# Nanobody design against a Deltaproteobacteria acylphosphatase

Target, acylphosphatase from a Deltaproteobacteria bacterium: MRENDKKAFRFKVTGRVQGVAYRYYAQKKANELGVNGWIRNLSDGSVEGVVEGEEDAAIGFITWCKEGPRMAIVESIDIEPIEVEGFTEFSIKS

Starting nanobody, numbered sequentially along the chain: QVQLVETGGGLVQPGGSLRLSCTASGFISSSNLATWYRQAPGKQRELVAVIIGRDGLTNYTDSVRGRFTISRDNTKNMVYLQMNSLKPEDTAVYYCNVASASSWGQGTQVTVSS

Backbone model:
């Protein structure tokens, strides 16, 4: 893997996305794809995070985020390209 | 709220081309994710192509890479799928989706047959 080909995105999903194991399944998907970053619940009911990894893998993760786990209803996703920071894991923040 | 209408499908011979269009009524975010999926009879819906942003990054499922091109025109709220070198295996109902849509449109049937 070439480190200089990494991409990073900030994302925020809205809908029925808390209380449906979203962050657990997002971490599982991130590990499956080999991407790093973090994810957390926000007080307004949304979920936000950062994903960083090889371009195809990061795009795959974002595509999964729009679908979400089975119990989620994702109404929208907002995505912003950001600078690579150098994360070494995909963590769930409280 | 966001309504999706897919058009451009049809019957075409192997090796032919079609251009699918997706019109999204309502509000579309400028940081958009747009996708094309397809579903053949008796199979699960599968991702075909994805584009992030106006001129952003694209990705494709392996079976269509090099043959299909996703694009979009944010000023017209349109998403496109140019399909070249069509094969019988591409026969399916094609659906688009966008970042702000929570439901599917009716899709557009693509049939590739001699």
């Amino acid at each position: 893997m070439r480190e200089n080909d990494k991409k990073a995105f900030r994302f925020k999903v809205t809908g029925r996305v808390q209380g449906v194991a979203y962050r657990y399944y997002a971490q599982k998907k991130a590990n499956e794809l080999g991407v790093n970053g973090w994810i957390r619940n926000l007080s307004d009911g949304s979920v936000e995070g950062v994903v960083e990894g090889e371009e195809d893998a990061a795009i795959g993760f974002i595509t999964w985020c729009k679908e979400g786990p089975r119990m989620a209803i994702v109404e929208s996703i907002d995505i912003e390209p950001i600078e690579v920071e150098g994360f070494t894991e995909f963590s769930i923040k409280s | 709220q966001v309504q999706l209408v897919e058009t451009g499908g049809g019957l075409v011979q192997p090796g032919g081309s079609l251009r699918l269009s997706c019109t999204a009524s309502g509000f579309i975010s400028s940081s958009n994710l747009a996708t094309w999926y397809r579903q053949a009879p008796g199979k699960q819906r599968e991702l075909v192509a994805v584009i992030i942003g106006r001129d952003g990054l694209t990705n494709y499922t392996d079976s269509v890479r090099g043959r299909f091109t996703i694009s979009r025109d944010n000023t017209k709220n349109m998403v496109y799928l140019q399909m070249n070198s069509l094969k019988p295996e591409d026969t399916a109902v094609y659906y688009c989706n966008v970042a702000s849509a929570s439901s599917w449109g009716q899709g557009t049937q693509v049939t590739v047959s001699s």

All structures and effects on binding described here are computed, not measured.

## CDR3 and its neighbours at the target's helix and strand

Mutant 1 changes the nanobody's leucine 33 to isoleucine in CDR1, with serine 100 to arginine and serine 102 to isoleucine in CDR3. In the starting template, Leu33 rests against the target's Lys66 and Ile77, Ser100 grazes its Lys66, Glu75 and Ser76, and Ser102 lies against its Glu75. The mutant scores far below the template. No reliable complex emerges, and the three changes cannot be judged separately.

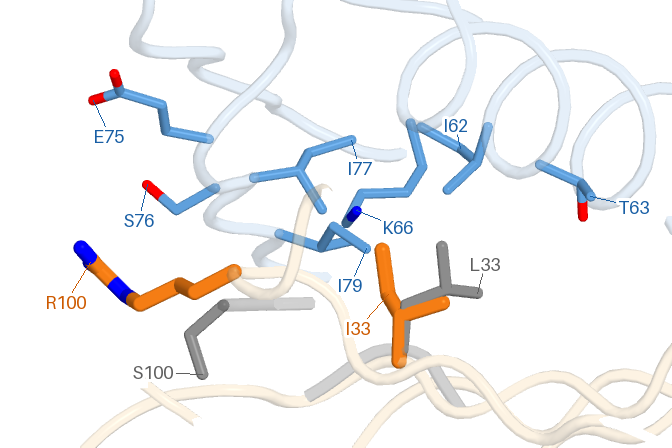
Leucine 33 to isoleucine and serine 100 to arginine, overlaid on the template's pose near target Lys66, Glu75 and Ile77, with old side chains gray, new ones orange and target residues blue. Throughout, dashed lines are the polar contacts of just the one model drawn; the text follows the consensus of the predictions, so the two can differ.

Mutant 2 pairs alanine 99 to glycine with serine 102 to isoleucine. Ala99, in CDR3, touches the target's Ile77 and hydrogen-bonds to it backbone to backbone, while Ser102 meets the target's Glu75. The pair comes out far behind in the prediction, with no dependable pose. A more flexible glycine may loosen the backbone pairing, though either change could contribute.

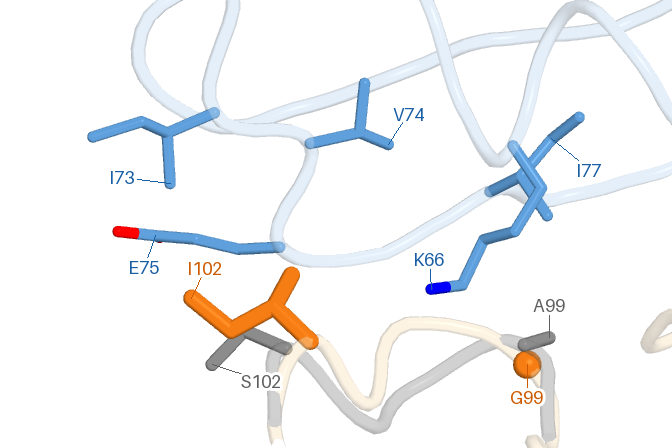
Alanine 99 to glycine and serine 102 to isoleucine, overlaid on the template's pose near target Glu75 and Ile77.

Mutant 3 combines serine 29 to aspartate in CDR1 with asparagine 59 to leucine in CDR2. Ser29 has no lasting contact, and Asn59 sits against Asp56 and Ile59 of the target's helix. This is expected to reduce affinity greatly. The placement becomes uncertain, perhaps because leucine offers no polar partner to an acidic patch, or because aspartate adds negative charge near an acidic surface.

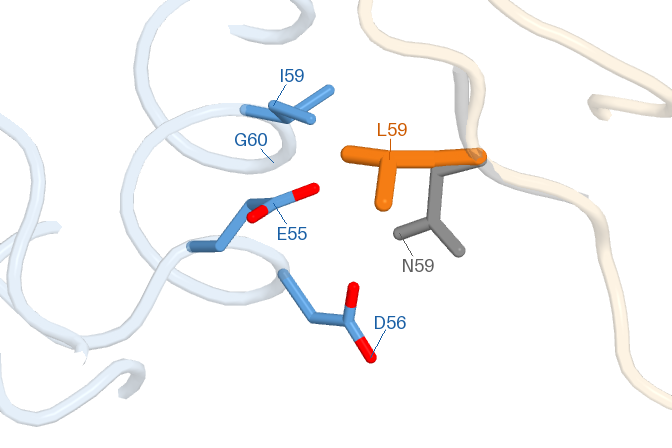
Asparagine 59 to leucine, overlaid on the template's pose beside target Glu55, Asp56 and Ile59.

Mutant 4 makes alanine 99 to glycine alone, removing the methyl group from the residue that pairs with the target's Ile77. It scores below the template and lacks a trustworthy pose. In this arrangement, alanine's packing or its stiffer backbone probably matters.

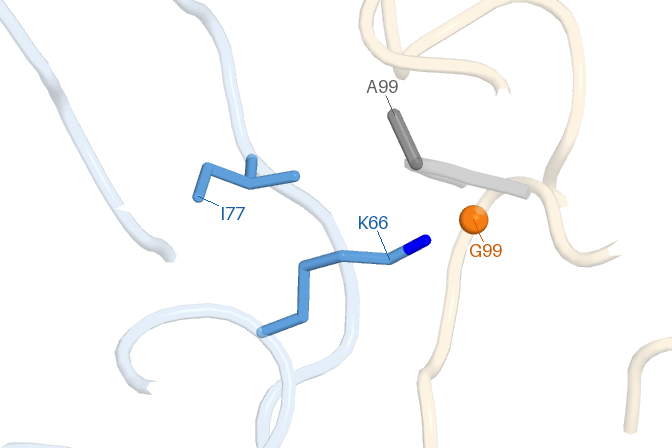
Alanine 99 to glycine near target Lys66 and Ile77.

## The acidic patch and the helix-strand groove

Mutant 5 changes serine 31 to asparagine in CDR1, asparagine 59 to histidine and serine 100 to arginine. Ser31 brushes the target's Asp78 and Ile79, Asn59 lies on its Asp56 and Ile59, and Ser100 lightly meets its Lys66, Glu75 and Ser76. The mutant comes out ahead in the prediction and becomes the template.

The nanobody shifts. His59 hydrogen-bonds to the target's Glu55 and Asp56 while still touching its Ile59. Arg100 reaches the target's Ile73, and Asn31 skims its Lys66 and Ile77. The nanobody's Asn32 takes over from Ala99 in pairing with the backbone of target Ile77, and also engages target Asp78 and Glu80. Framework Leu47 leaves the target's Thr63. Histidine plausibly suits the acidic patch as a hydrogen-bond donor, but the gain belongs to the three changes together.

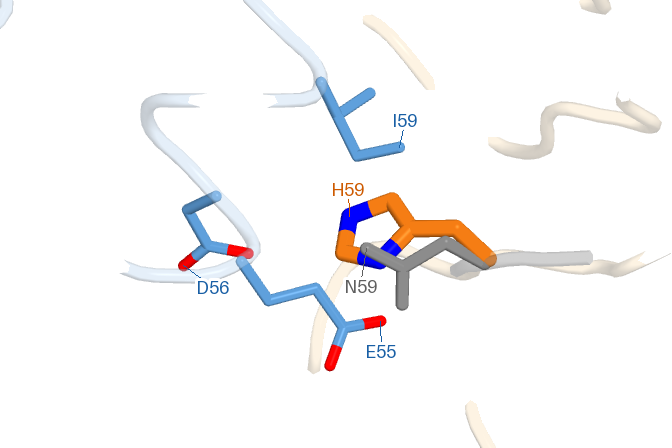
Asparagine 59 to histidine beside target Glu55, Asp56 and Ile59, with the old binder overlaid on the new pose.

Mutant 6 changes only leucine 33 to isoleucine. Leu33 now fills the groove between the target's helix (Ile62, Thr63, Lys66) and strand (Ile77, Ile79), and its backbone hydrogen-bonds to that Lys66. The prediction puts the mutant far behind, without a settled pose. Isoleucine is equally hydrophobic but branches next to the backbone, so shape is the likely problem.

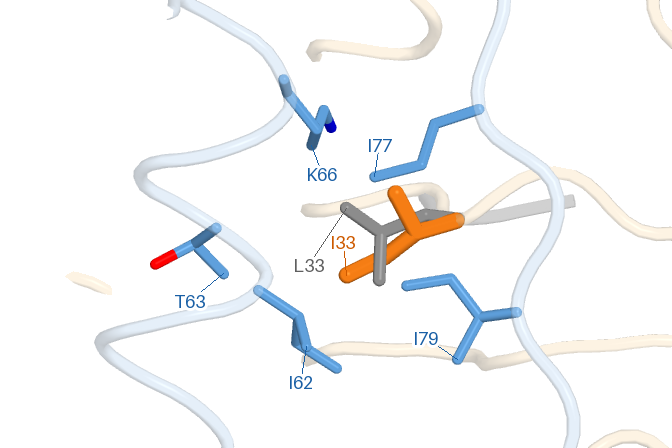
Leucine 33 to isoleucine among target Ile62, Thr63, Lys66, Ile77 and Ile79.

Mutant 7 returns histidine 59 to asparagine and changes alanine 101 to serine in CDR3. His59 bonds to the target's Glu55 and Asp56, and Ala101 rests on its Glu67. A large reduction in affinity is expected, and no convincing complex forms. The shorter asparagine may fail to span the acidic pair, although the serine could share the blame.

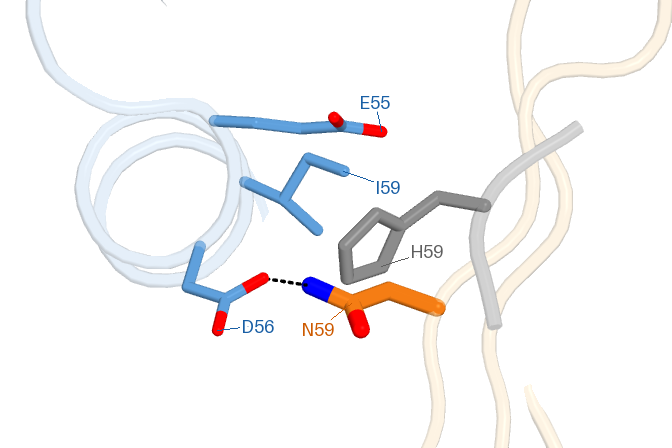
Histidine 59 to asparagine beside target Glu55, Asp56 and Ile59.

## CDR1 and CDR2 along the target's sheet

Mutant 8 changes serine 29 to asparagine, along with glycine 53 to asparagine and leucine 57 to isoleucine in CDR2. Ser29 hydrogen-bonds to the backbone of target Glu75 and touches target Ser76. Gly53 just reaches the target's Ile79 and Glu80, and Leu57 covers its Phe9 and Pro81. The mutant scores far below the template, with its position unresolved. Crowding at 53 or altered branching at 57 could be responsible.

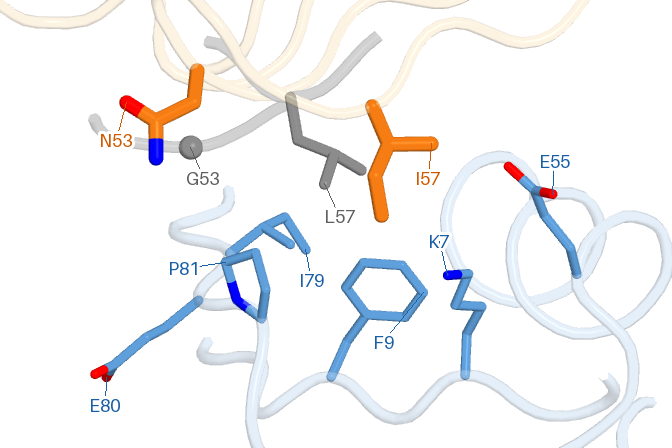
Leucine 57 to isoleucine and glycine 53 to asparagine near target Phe9, Ile79, Glu80 and Pro81.

Mutant 9 makes asparagine 32 to tyrosine and threonine 35 to histidine, both in CDR1. Besides its backbone pairing with target Ile77, Asn32 hydrogen-bonds to the target's Asp78, Glu80 and Ile79 backbone. Thr35 only grazes the target's Thr63. This mutant falls far behind in the prediction and has no credible pose. A bulky tyrosine is unlikely to reproduce the small amide's network, and histidine may add crowding.

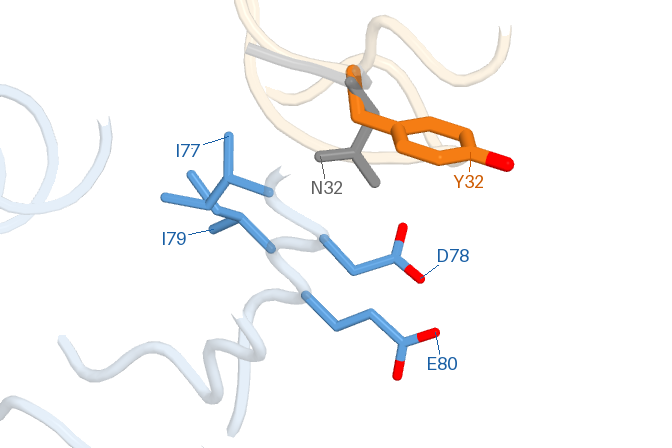
Asparagine 32 to tyrosine along target Ile77, Asp78, Ile79 and Glu80.

Mutant 10 alters CDR2 with isoleucine 52 to threonine, leucine 57 to glutamate and histidine 59 to tyrosine. Ile52 contacts the target's Phe9, Ile62 and Ile79, Leu57 its Phe9 and Pro81, and His59 its Glu55, Asp56 and Ile59. The set is expected to reduce affinity sharply. No reliable pose remains, plausibly because polar groups now face a hydrophobic patch while the partner of the acidic pair is also replaced.

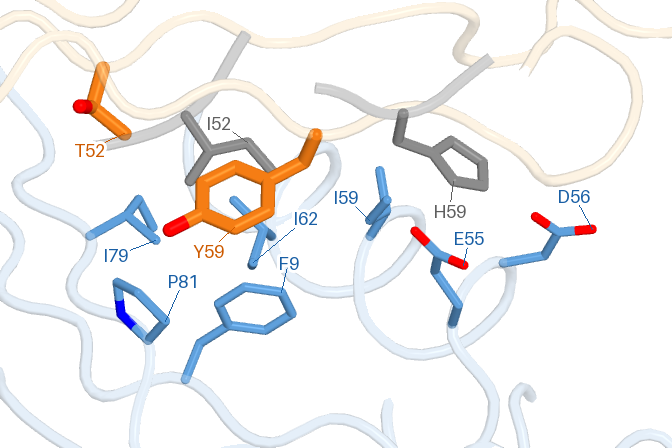
Histidine 59 to tyrosine and isoleucine 52 to threonine near target Phe9, Glu55, Asp56, Ile62 and Ile79.

Mutant 11 changes serine 29 to arginine and leucine 57 to phenylalanine. Ser29 sits by the target's Glu75 backbone and Ser76, and Leu57 on its Phe9 and Pro81. The mutant scores above the template and replaces it. Arg29 forms a salt bridge with target Glu75. Phe57 keeps leucine's partners and adds the target's Lys7, while Ala101 gains contact with target Lys66. Charge pairing and a broader hydrophobic face are both plausible reasons, and neither is isolated.

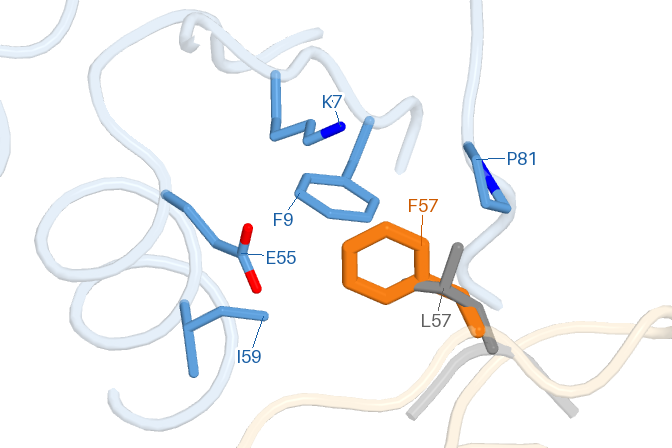
Leucine 57 to phenylalanine near target Lys7, Phe9 and Pro81.

## Around the target's Lys66 and the adjoining strand

Mutant 12 joins leucine 33 to isoleucine with arginine 54 to lysine in CDR2. Leu33 touches the target's Lys66, Ile77 and Ile79, while Arg54 holds target Glu80 by a salt bridge and a backbone hydrogen bond. The result scores far below the template. Ile33 loses target Ile77 and the backbone bond to target Lys66, and Lys54 hardly reaches target Glu80. Preserving hydrophobicity and charge apparently does not preserve the fit.

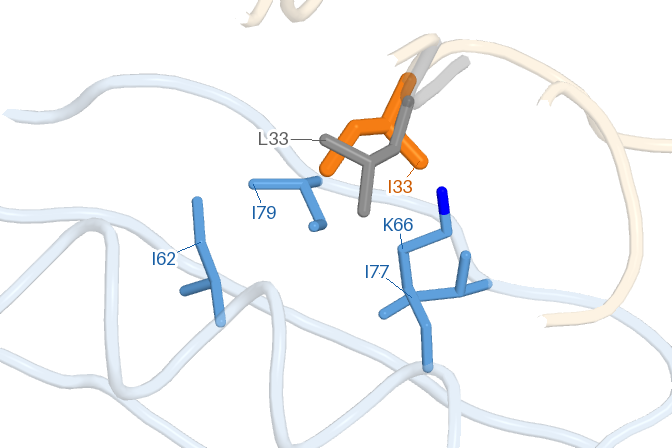
Leucine 33 to isoleucine among target Ile62, Lys66, Ile77 and Ile79.

Mutant 13 tests serine 102 to isoleucine alone, at a position with no persistent contact in this template. It comes out about level in the prediction, and the template stays. Ile102 brushes the target's Lys66, Val74 and Glu75, while Ala101 loses its contacts with target Lys66 and Glu67. These small gains and losses may cancel.

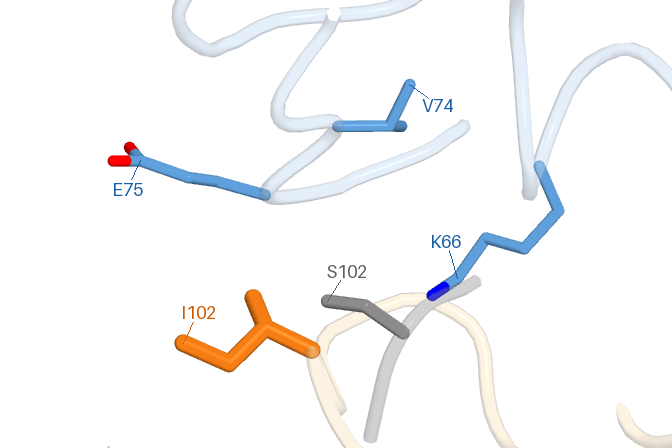
Serine 102 to isoleucine near target Lys66, Val74 and Glu75, with the old binder overlaid on the new pose.

Mutant 14 revisits alanine 99 to glycine, now that Ala99 contributes a backbone hydrogen bond to the target's Lys66. Affinity is expected to stay about the same, and the change is not kept. Glycine retains that bond. The contrast with mutant 4 probably arises because the alanine no longer lies against target Ile77.

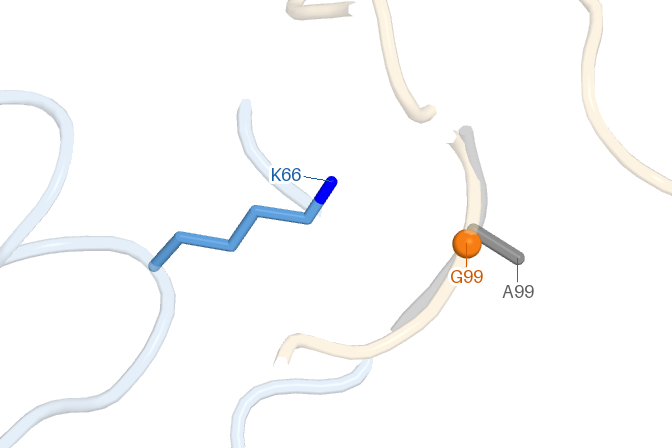
Alanine 99 to glycine beside target Lys66.

Mutant 15 changes asparagine 31 to isoleucine and asparagine 32 to threonine. Asn31 skims the target's Lys66 and Ile77, whereas Asn32 bonds along its strand from Ile77 to Glu80. The mutant scores below the template. Ile31 finds no stable partner, Thr32 keeps only faint contact with the strand, and Ala101 leaves target Lys66 and Glu67. The lost hydrogen bonds at 32 are the likeliest cause.

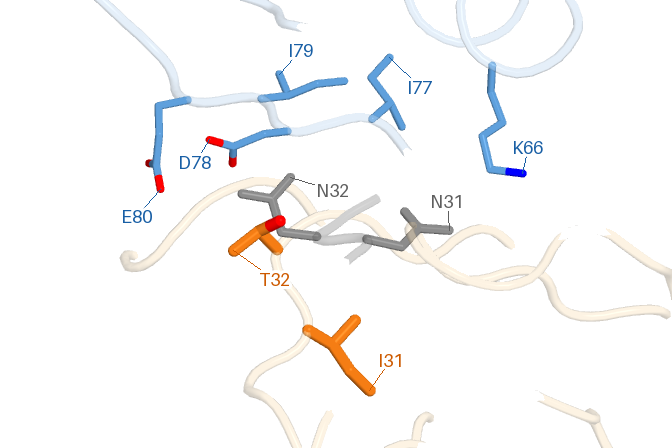
Asparagine 32 to threonine and asparagine 31 to isoleucine near target Lys66 and Ile77 through Glu80.

Mutant 16 applies leucine 33 to isoleucine alone to this template, where Leu33 lies against the target's Lys66, Ile77 and Ile79. Once more it is expected to reduce affinity greatly. The nanobody docks differently, with Ile33 against the target's Lys7, Phe9 and Glu55. This suggests that leucine's fit in the groove helps set the whole orientation.

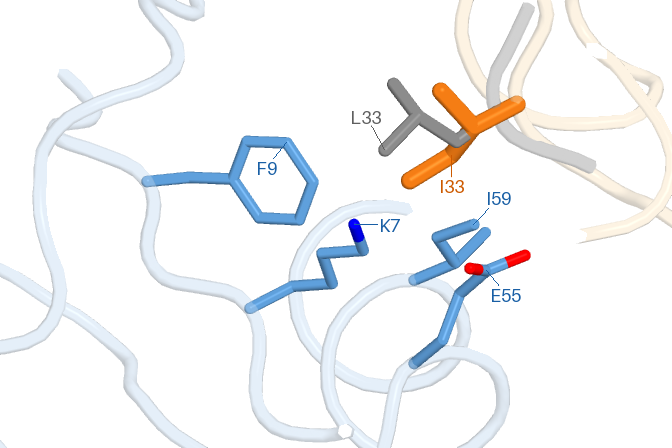
Leucine 33 to isoleucine near target Lys7, Phe9 and Glu55, with the old binder overlaid on the new pose.

## The hydrophobic patch around the target's Phe9

Mutant 17 changes serine 30 to aspartate in CDR1, with valine 50 to isoleucine and isoleucine 52 to threonine in CDR2. Ser30 lightly touches the target's Ser76 and Ile77, Val50 grazes its Ile59, and Ile52 sits on its Phe9, Ile62 and Ile79. The prediction leaves this mutant far behind, with no firm placement. As in mutant 10, threonine may be too small and polar for the patch, but it never appears alone.

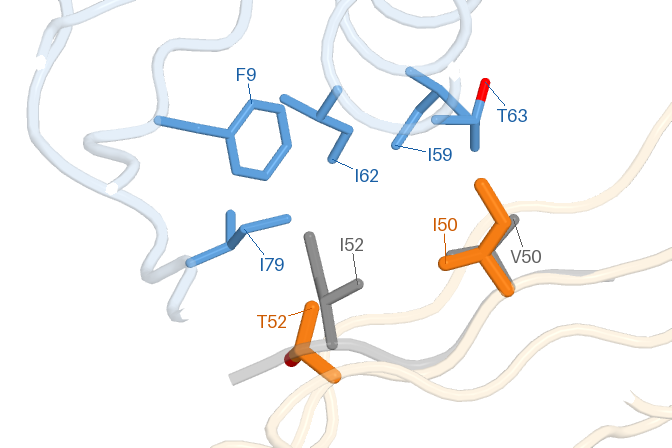
Isoleucine 52 to threonine and valine 50 to isoleucine, overlaid on the template's pose near target Phe9, Ile59, Ile62 and Ile79.

Mutant 18 changes only isoleucine 52 to leucine, at the same site on the target's Phe9, Ile62 and Ile79. It is expected to enhance affinity and becomes the template. Leu52 keeps target Phe9 and Ile79 and trades target Ile62 for Pro81, while Leu33 gives up target Ile79. Branching farther from the backbone may suit the patch better, though the contacts alone do not explain the gain.

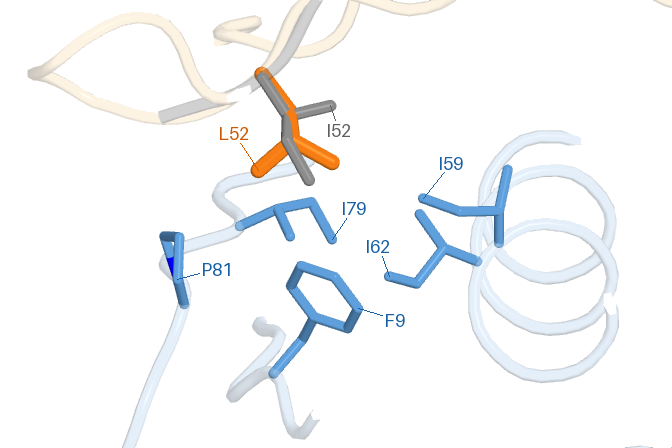
Isoleucine 52 to leucine among target Phe9, Ile62, Ile79 and Pro81.

## What the target wants from a binder

Mutant 18 is the best design overall, scoring far above the start with a confidently predicted interface. It carries Arg29, Asn31, Leu52, Phe57, His59 and Arg100.

Final nanobody: QVQLVETGGGLVQPGGSLRLSCTASGFIRSNNLATWYRQAPGKQRELVAVILGRDGFTHYTDSVRGRFTISRDNTKNMVYLQMNSLKPEDTAVYYCNVARASSWGQGTQVTVSS

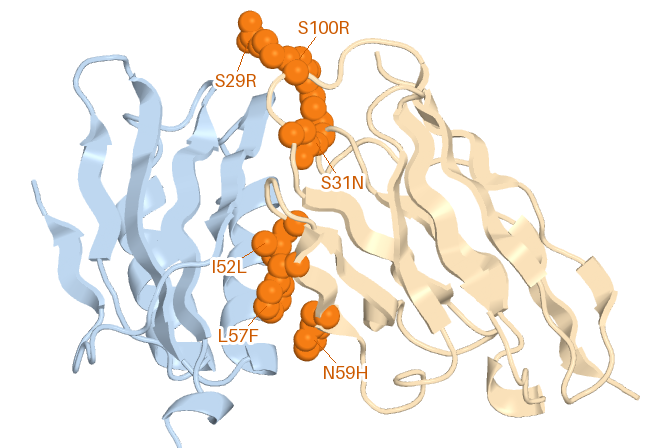
The final complex, with the target pale blue, the nanobody pale orange and the side chains that differ from the start as orange spheres.

The predictions favor a hydrophobic centre of the right shape. The nanobody's Leu33 fits against the target's Ile62, Lys66 and Ile77, and its Leu52 and Phe57 together cover the target's Lys7, Phe9, Ile79 and Pro81. Leucine is preferred to isoleucine at both 33 and 52.

Around that centre, they favor hydrogen-bond donors and positive charge facing the target's acids. Asn32 pairs with the target's strand from Ile77 to Ile79, His59 engages its Glu55 and Asp56, and Arg54 bonds through the backbone to its Glu80. In the final model, the salt bridge to target Glu75 comes from Arg100 rather than Arg29. In CDR3, Asn97 and the Ala99 backbone hydrogen-bond to the target's Lys66, and Ala101 rests on its Lys66 and Glu67. In this pose, positions 99 and 102 appear to tolerate glycine and isoleucine respectively.

The clearest thing to avoid is isoleucine at 33. The predictions also disfavor replacing Asn32 or His59, polar residues at 52 or 57, and aspartate at 29 or 30, although that evidence comes only from combined changes. Framework Asp62 remains close to the target's Asp56, a possible repulsion that no mutant tests.